Nanobody design against a Bet v I/Major latex protein domain

The starting design is a 121-residue nanobody that sits with its CDR3 loop reaching among the helices and strands of its target, a Bet v I/Major latex protein domain-containing protein from Pentapetalae. All structures and binding effects here are computed predictions, not laboratory measurements.

Target: MGVVSYNYESTSPFAPARLFKAFVLEADKAWPIAAPRAIKSIEVEANPGPGSIVKINFVEGLPFQYMKHHIGGHDENKFSYSYSLTEGGPLGDKLEKINYENKFEVAVGGGSVCKSTD

Starting design: QVQLVESGGGLVQAGGSLRLSCAASGFTEYAIAFYWYRQAPGKEREWVAAIDIRGDRTRYADSVKGRFTISRDNAKNTVYLQMNSLKPEDTAVYYCNVFSYGFPPDINFYWGQGTQVTVSA

The predicted pose of the binder on its target:
Amino acid sequence: MGVVSYNYESTSPFAPARLFKAFVLEADKAWPIAAPRAIKSIEVEANPGPGSIVKINFVEGLPFQYMKHHIGGHDENKFSYSYSLTEGGPLGDKLEKINYENKFEVAVGGGSVCKSTD
Amino acid sequence: QVQLVESGGGLVQAGGSLRLSCAASGFTEYAIAFYWYRQAPGKEREWVAAIDIRGDRTRYADSVKGRFTISRDNAKNTVYLQMNSLKPEDTAVYYCNVFSYGFPPDINFYWGQGTQVTVSA
């Protein structure tokens, strides 16, 4: 099967390296600042990096209260990052594992394009 | 731009049925789940039902379980709420909500404008 079931892109005025540092290496600081209407806090259950579990706590009033990401790995040279959604989230049930691959690339006209696939 | 448009509300007698629709446009292939919420006059908005992006899994608030069914048509990017055995306490403005989740955290909630459901005794 050669069909990619999900592709997501977004843009940012910041360079790929800055985005990678902020949102991958320093996620616990950056995520609540970037999405304050959604994210209340980030908890890392182990040191950041492959094999760690990152719990995303959402603000009150949202459809669900948390999600857990199991970190697969990251590549600082390619500004790429993978994780699995394995617990919590939209229905509050334990989901089938959904794997995401993400990367930051230089955008036409400057800044970055953030690409996410599953 | 993401847009959600609810429809199908109206006035119905207790025991009756209505089917609400929520037509989504803009980014629905990135949505993780769709939700129905409702807000009665003077009350906080409350969650009613949820369905995941694939349509495989559904959840319901206890107050509507067995009476309401959420479904979706991926080809039309439309979510439905079939409401049966309606009661006066189901009277509310019903809102569709979609949660999209990307990376870096591009986390968004989009709400529709709502559709009024009024259930008379």

Numbering is sequential along each chain, without an antibody scheme. CDR3 meets largely hydrophobic target residues, including F23, F58 and M67, while CDR1 and CDR2 lie around target P90 and L91. Each candidate edits the parent, the best binder so far.

The first candidate combines Y35H, A50L and P104T. Binder Y35 contacts target P63 and F64 and hydrogen-bonds to the P90 backbone, A50 grazes target L91, and P104 meets target F23. As a result of these edits, predicted affinity is lost. No reliable pose emerges, so the cause is unclear.

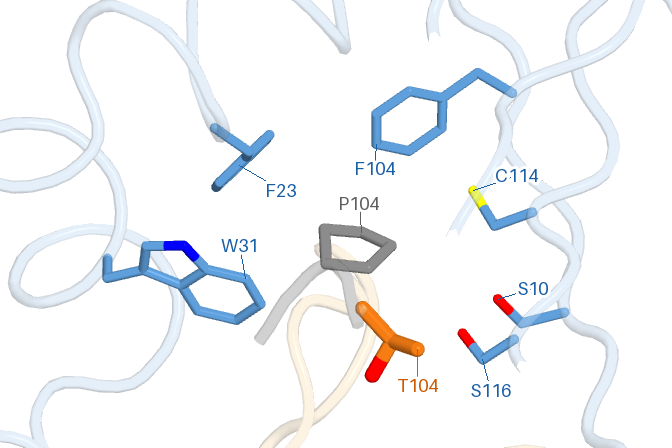
P104T near target F23 and W31, with the old side chain gray, the new one orange and target residues blue. Here and below, any dashes link polar atoms that lie close in one sampled model; the discussion ignores those that don't recur across predictions.

Next come G102P, D106F and I107P in CDR3, where G102 grazes target Y8, D106 hydrogen-bonds to it, and I107 meets target I39. If you make these edits, predicted binding goes up, and this candidate becomes the parent. The pose shifts: F106 lies against target F23, W31, A34 and A35, and P107 against target W31, I56, F58 and M67. An aromatic ring probably suits this nonpolar pocket, and the prolines may stiffen the loop, though no edit is isolated.

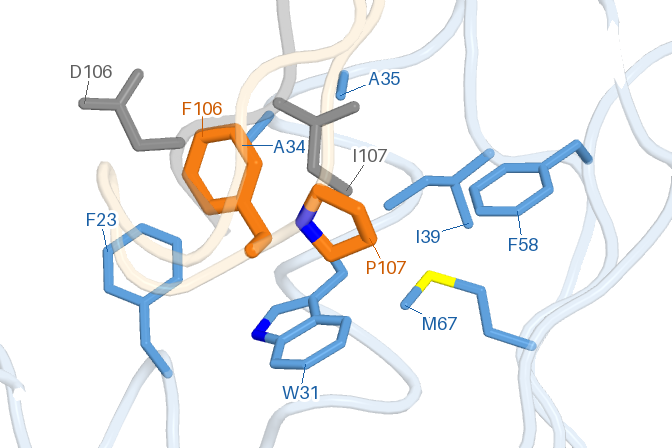
D106F and I107P among target F23, W31, F58 and M67.

I32V, Y35F and P105E replace residues touching target P90, target P63 and P90, and target F104, respectively. They appear to impair modelled binding severely, leaving no dependable pose. Removing the Y35 hydroxyl or placing a charge beside target F104 could be responsible.

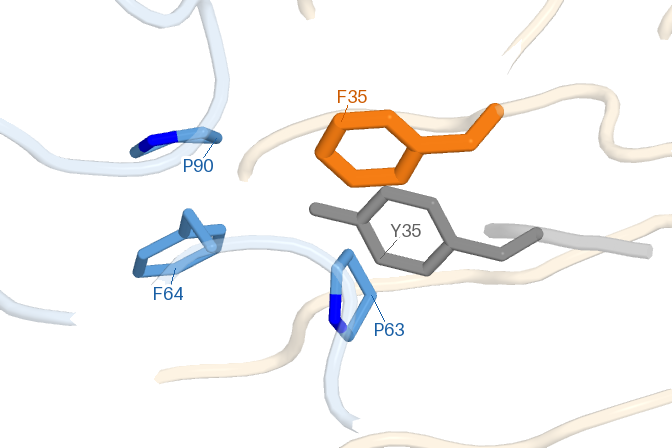
Y35F beside target P63, F64 and P90.

D52R reverses the charge of a CDR2 residue resting on target L91. It appears beneficial to predicted binding and is carried forward. R52 contacts target P90 and forms a salt bridge with target E96, suggesting that a long, positive side chain suits this partly acidic edge.

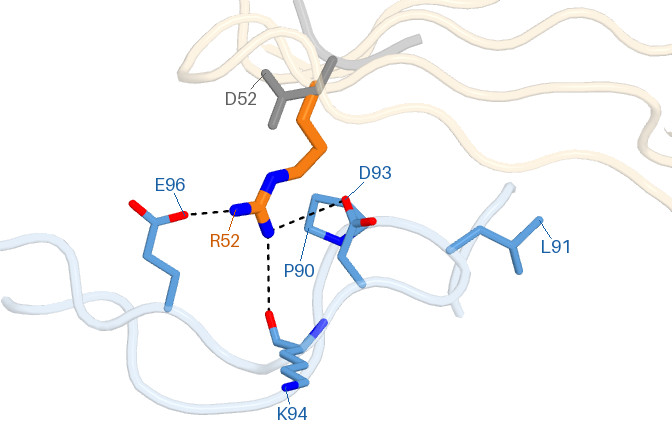
D52R near target P90, L91 and E96.

Y35R, F103Y and F106Y follow. Binder Y35 touches target P63, F103 touches target S12, L19, F23 and F104, and F106 occupies the pocket by target W31. With these edits, much predicted affinity is lost. The pose is uncertain, but each adds polarity at a mostly nonpolar contact.

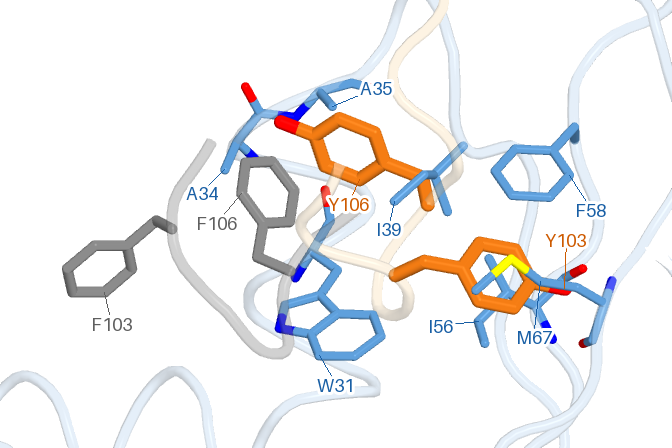
F103Y and F106Y laid onto the parent's pose, with target W31, A34 and F58.

E29S and I32F alter CDR1, where E29 skims target E9 and S10, and I32 meets target P90. If you make both, predicted binding goes up, giving a new parent. F32 keeps P90 and reaches target I98, while binder P102 gains target Y8 and Y100. The larger ring probably improves packing, and removing an acid near target E9 may help.

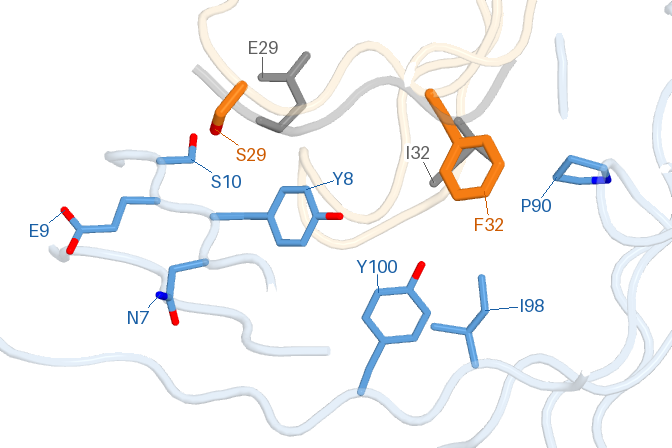
E29S and I32F with target E9, P90 and I98.

Y35W, P102H and F109L change residues touching target P63, target Y8 and Y100, and target A38, F58, L62, P63 and F64, respectively. They appear to impair predicted binding greatly. W35 reaches target F64 and P90, but H102 has no lasting contact and L109 keeps only target A38 and L62. The lost packing likely outweighs the gain.

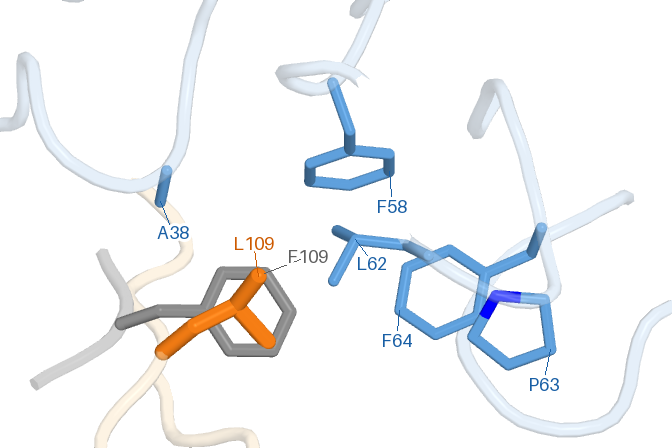
F109L beside target A38, F58, L62, P63 and F64.

In the S29Y, Y35S and F106W candidate, the old residues graze target Y8 and E9, meet target P63, and fill the W31 pocket, respectively. The combination appears detrimental to modelled binding. Y29 finds no stable partner, S35 hardly reaches target P63, and W106 loses target A35, so the added bulk seems to buy nothing.

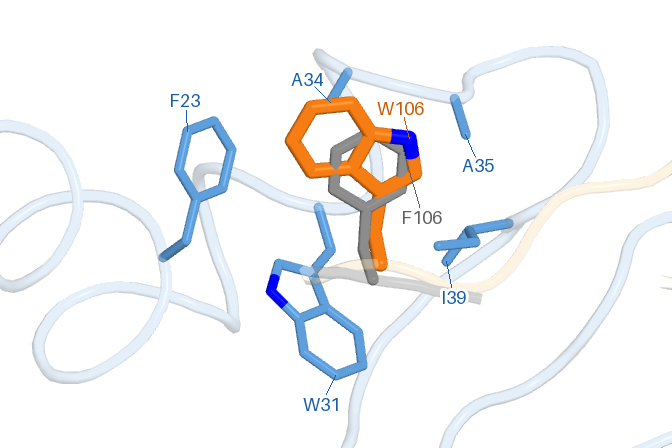
F106W among target F23, W31, A34 and A35.

F32L, R54G and N108F come next. Binder F32 contacts target P90 and I98, R54 touches target Y6 and pairs with D118, and N108 brushes target A35 and A38. As a result of these edits, predicted affinity falls sharply. F108 rests on target A35, but L32 makes only glancing contact and G54 loses the salt bridge, both plausible costs.

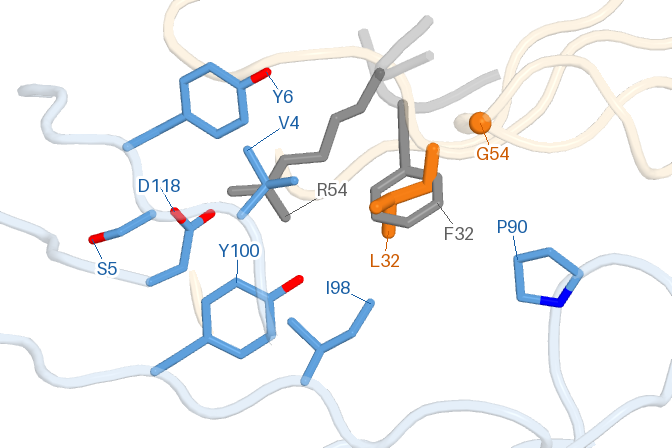
F32L and R54G with target Y6, P90, I98 and D118.

F109M alone replaces the ring lying among target A38, F58, L62, P63 and F64. If you make it, predicted binding goes down steeply. Methionine loses target F58 and P63, suggesting that this patch needs a broad, flat side chain as well as a hydrophobic one.

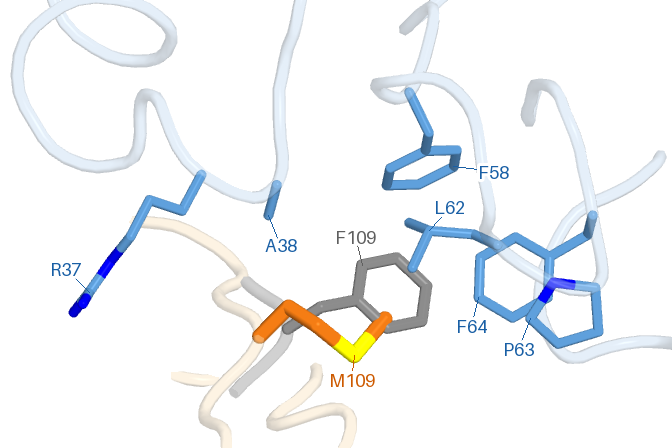
F109M beside target F58, L62, P63 and F64.

A33E, S100V and F103G form the next candidate. Binder A33 and S100 have no consistent partners, while F103 now lies on target Y8, C114, K115 and S116. The edits appear to improve predicted binding and are kept. None of the new residues holds a steady contact, though binder R52 gains a hydrogen bond to the target P90 backbone. Contacts explain little here; glycine may let neighboring P104 settle against the strands F103 vacates.

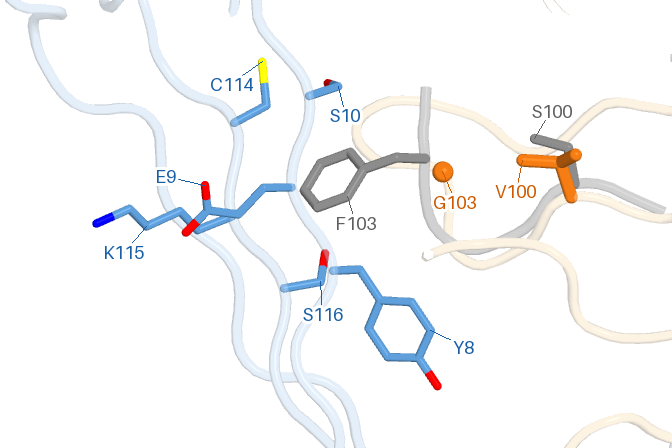
S100V and F103G near target Y8, C114, K115 and S116.

Y101I and F109R replace two CDR3 aromatics. Y101 contacts target M67, L85 and Y100 and hydrogen-bonds to H69, and F109 covers the patch around target L62. The pair appears highly detrimental to predicted binding, and no trustworthy pose results. Isoleucine cannot make that hydrogen bond, and arginine probably suits the oily patch poorly.

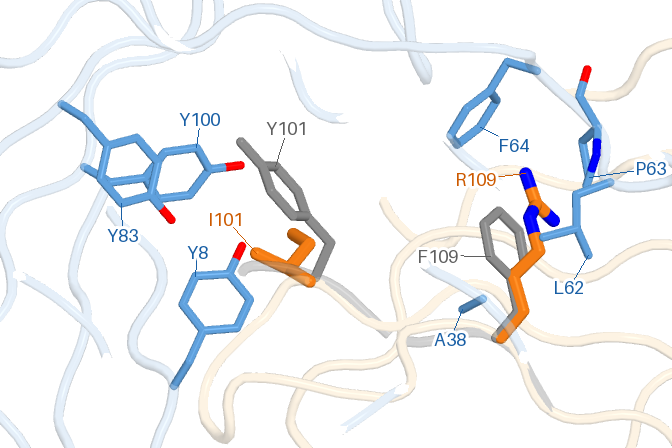
Y101I and F109R laid onto the parent's pose, near target L62, F64 and Y100.

Y30W, Y35V and P104N follow. Binder Y30 touches target Y8, Y35 touches target P63, and P104 lies along target Y8, E9 and C114 to S116, its backbone hydrogen-bonded to S10. As a result of these edits, predicted affinity drops heavily. W30 adds target E9 and S10 and V35 retains P63, but N104 only skims target S10, making the proline's loss a likely cause.

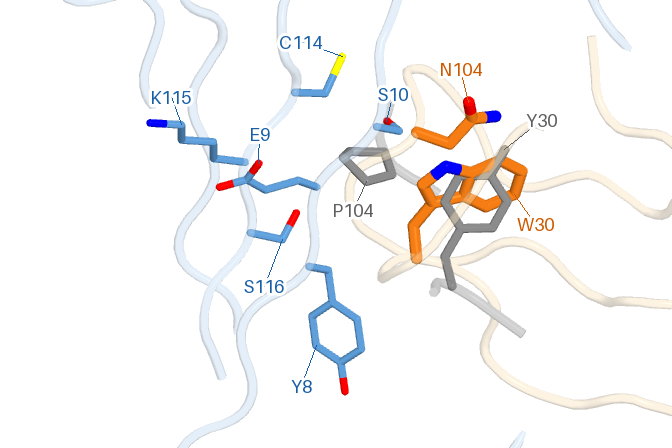
Y30W and P104N with target Y8, S10 and S116.

Y30G, R52E and P102G remove side chains that touch target Y8, target P90, and target Y8, Y100 and S116, respectively. If you make them, predicted binding goes far down. G30 scarcely reaches the target and E52 disengages. G102 gains a backbone hydrogen bond to target S116, but binder P104 loses its bond to target S10, perhaps because the loop loosens.

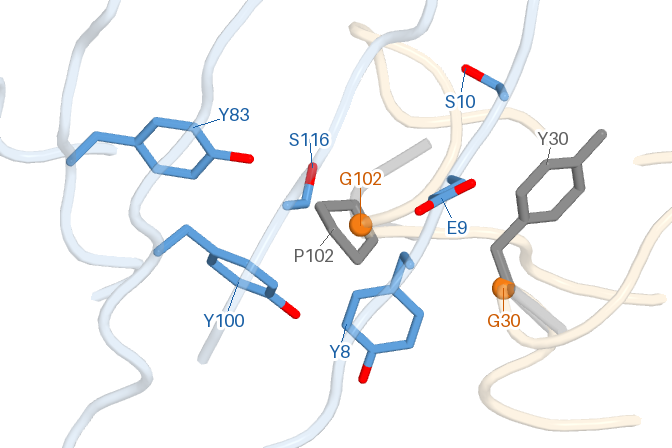
Y30G and P102G near target Y8, Y100 and S116.

S29T enlarges a residue that brushes target N7 and Y8. It appears to have essentially no effect on predicted binding, and the parent stays. T29 makes no persistent contact, consistent with a peripheral position.

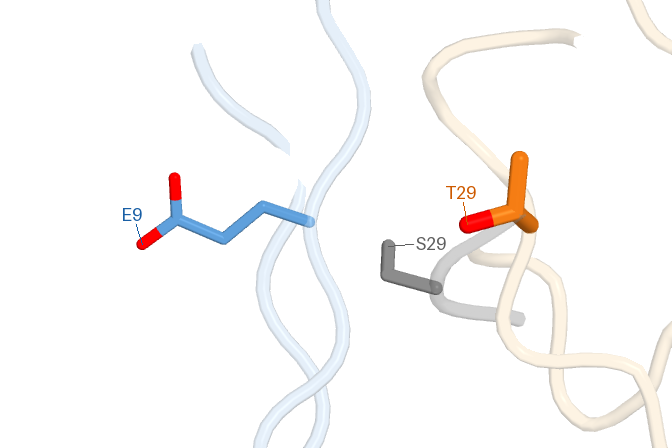
S29T near target E9.

R52K, P102A and F106D alter the residues bonded to target P90, lying on target Y8, Y100 and S116, and filling the W31 pocket, respectively. They appear strongly detrimental to modelled binding. K52 loses the hydrogen bond, A102 disengages, and D106 bonds to target Y83 instead. Emptying the hydrophobic pocket is probably costly.

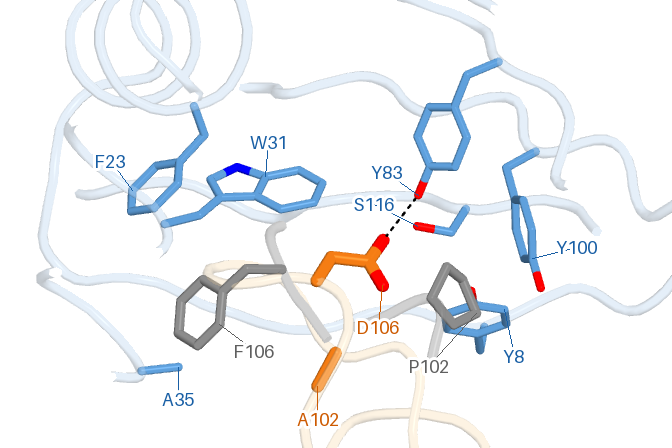
P102A and F106D with target W31, Y83 and Y100.

Y30S removes a ring resting on target Y8. As a result, predicted affinity is neither gained nor lost to any clear degree, and the parent is retained. S30 only grazes Y8, so that ring contact seems dispensable.

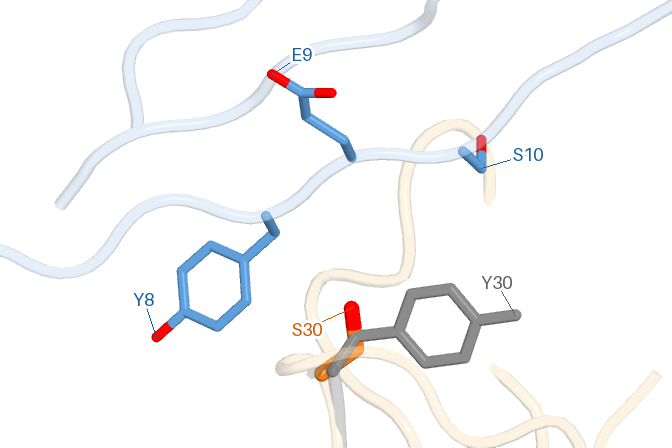
Y30S beside target Y8, E9 and S10.

N97Y, Y101M and N108M change residues that skim target L62 and P63, hydrogen-bond to target H69, and touch target A35, respectively. If you make them, predicted binding goes down drastically. Without a reliable pose, losing the Y101 ring and hydroxyl is only a suspected cause.

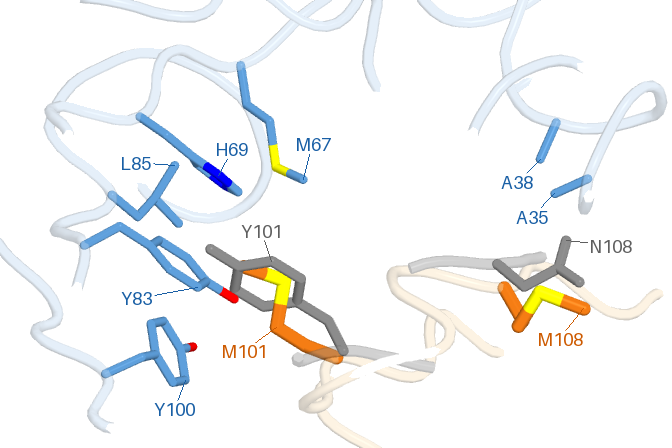
Y101M and N108M with target A35, H69 and Y100.

N97R and P102D put charges where N97 grazes target L62 and P63 and P102 meets target Y8, Y100 and S116. They appear to impair predicted binding severely. No pose is dependable, though burying either charge could be unfavorable.

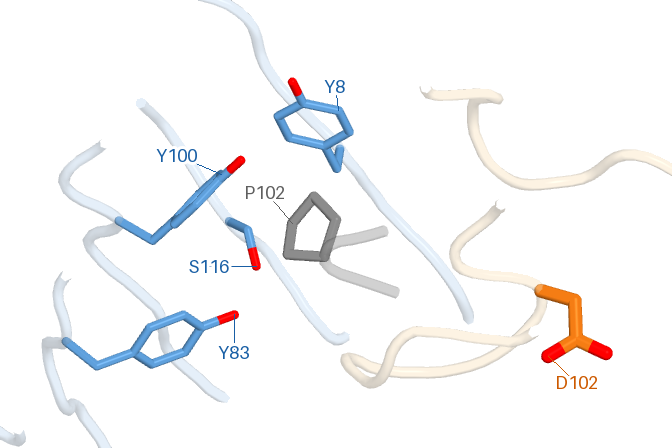
P102D laid onto the parent's pose, near target Y8, Y100 and S116.

The best design carries E29S, I32F, A33E, D52R, S100V, G102P, F103G, D106F and I107P. It is predicted to bind far better than the start, with a confidently modelled interface.

Final design: QVQLVESGGGLVQAGGSLRLSCAASGFTSYAFEFYWYRQAPGKEREWVAAIRIRGDRTRYADSVKGRFTISRDNAKNTVYLQMNSLKPEDTAVYYCNVFVYPGPPFPNFYWGQGTQVTVSA

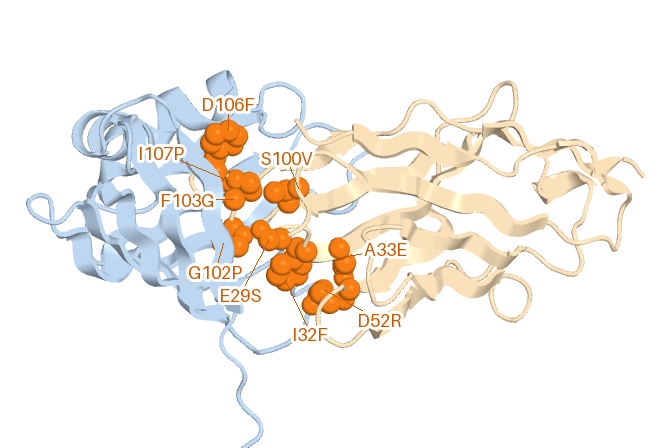
The final complex, with the target pale blue, the binder pale orange and changed side chains as orange spheres.

The predictions favor a proline-rich, aromatic CDR3. Binder F106 fills the pocket at target F23 and W31, F109 covers target F58 and L62 to F64, and Y101 hydrogen-bonds to target H69. Binder P102 and P104 lie against the target strands, and P105 and P107 flank F106. Outside CDR3, they favor F32 on target P90 and I98, R52 at the target P90 backbone, and R54 opposite target D118. Binder positions 29 and 30 tolerate small polar residues.

The predictions disfavor replacing the F109 ring, adding charge at nonpolar contacts and removing the CDR3 prolines. Every candidate that alters binder Y35 or Y101 also fares worse. Among these warnings, only the one for F109 rests on an isolated edit.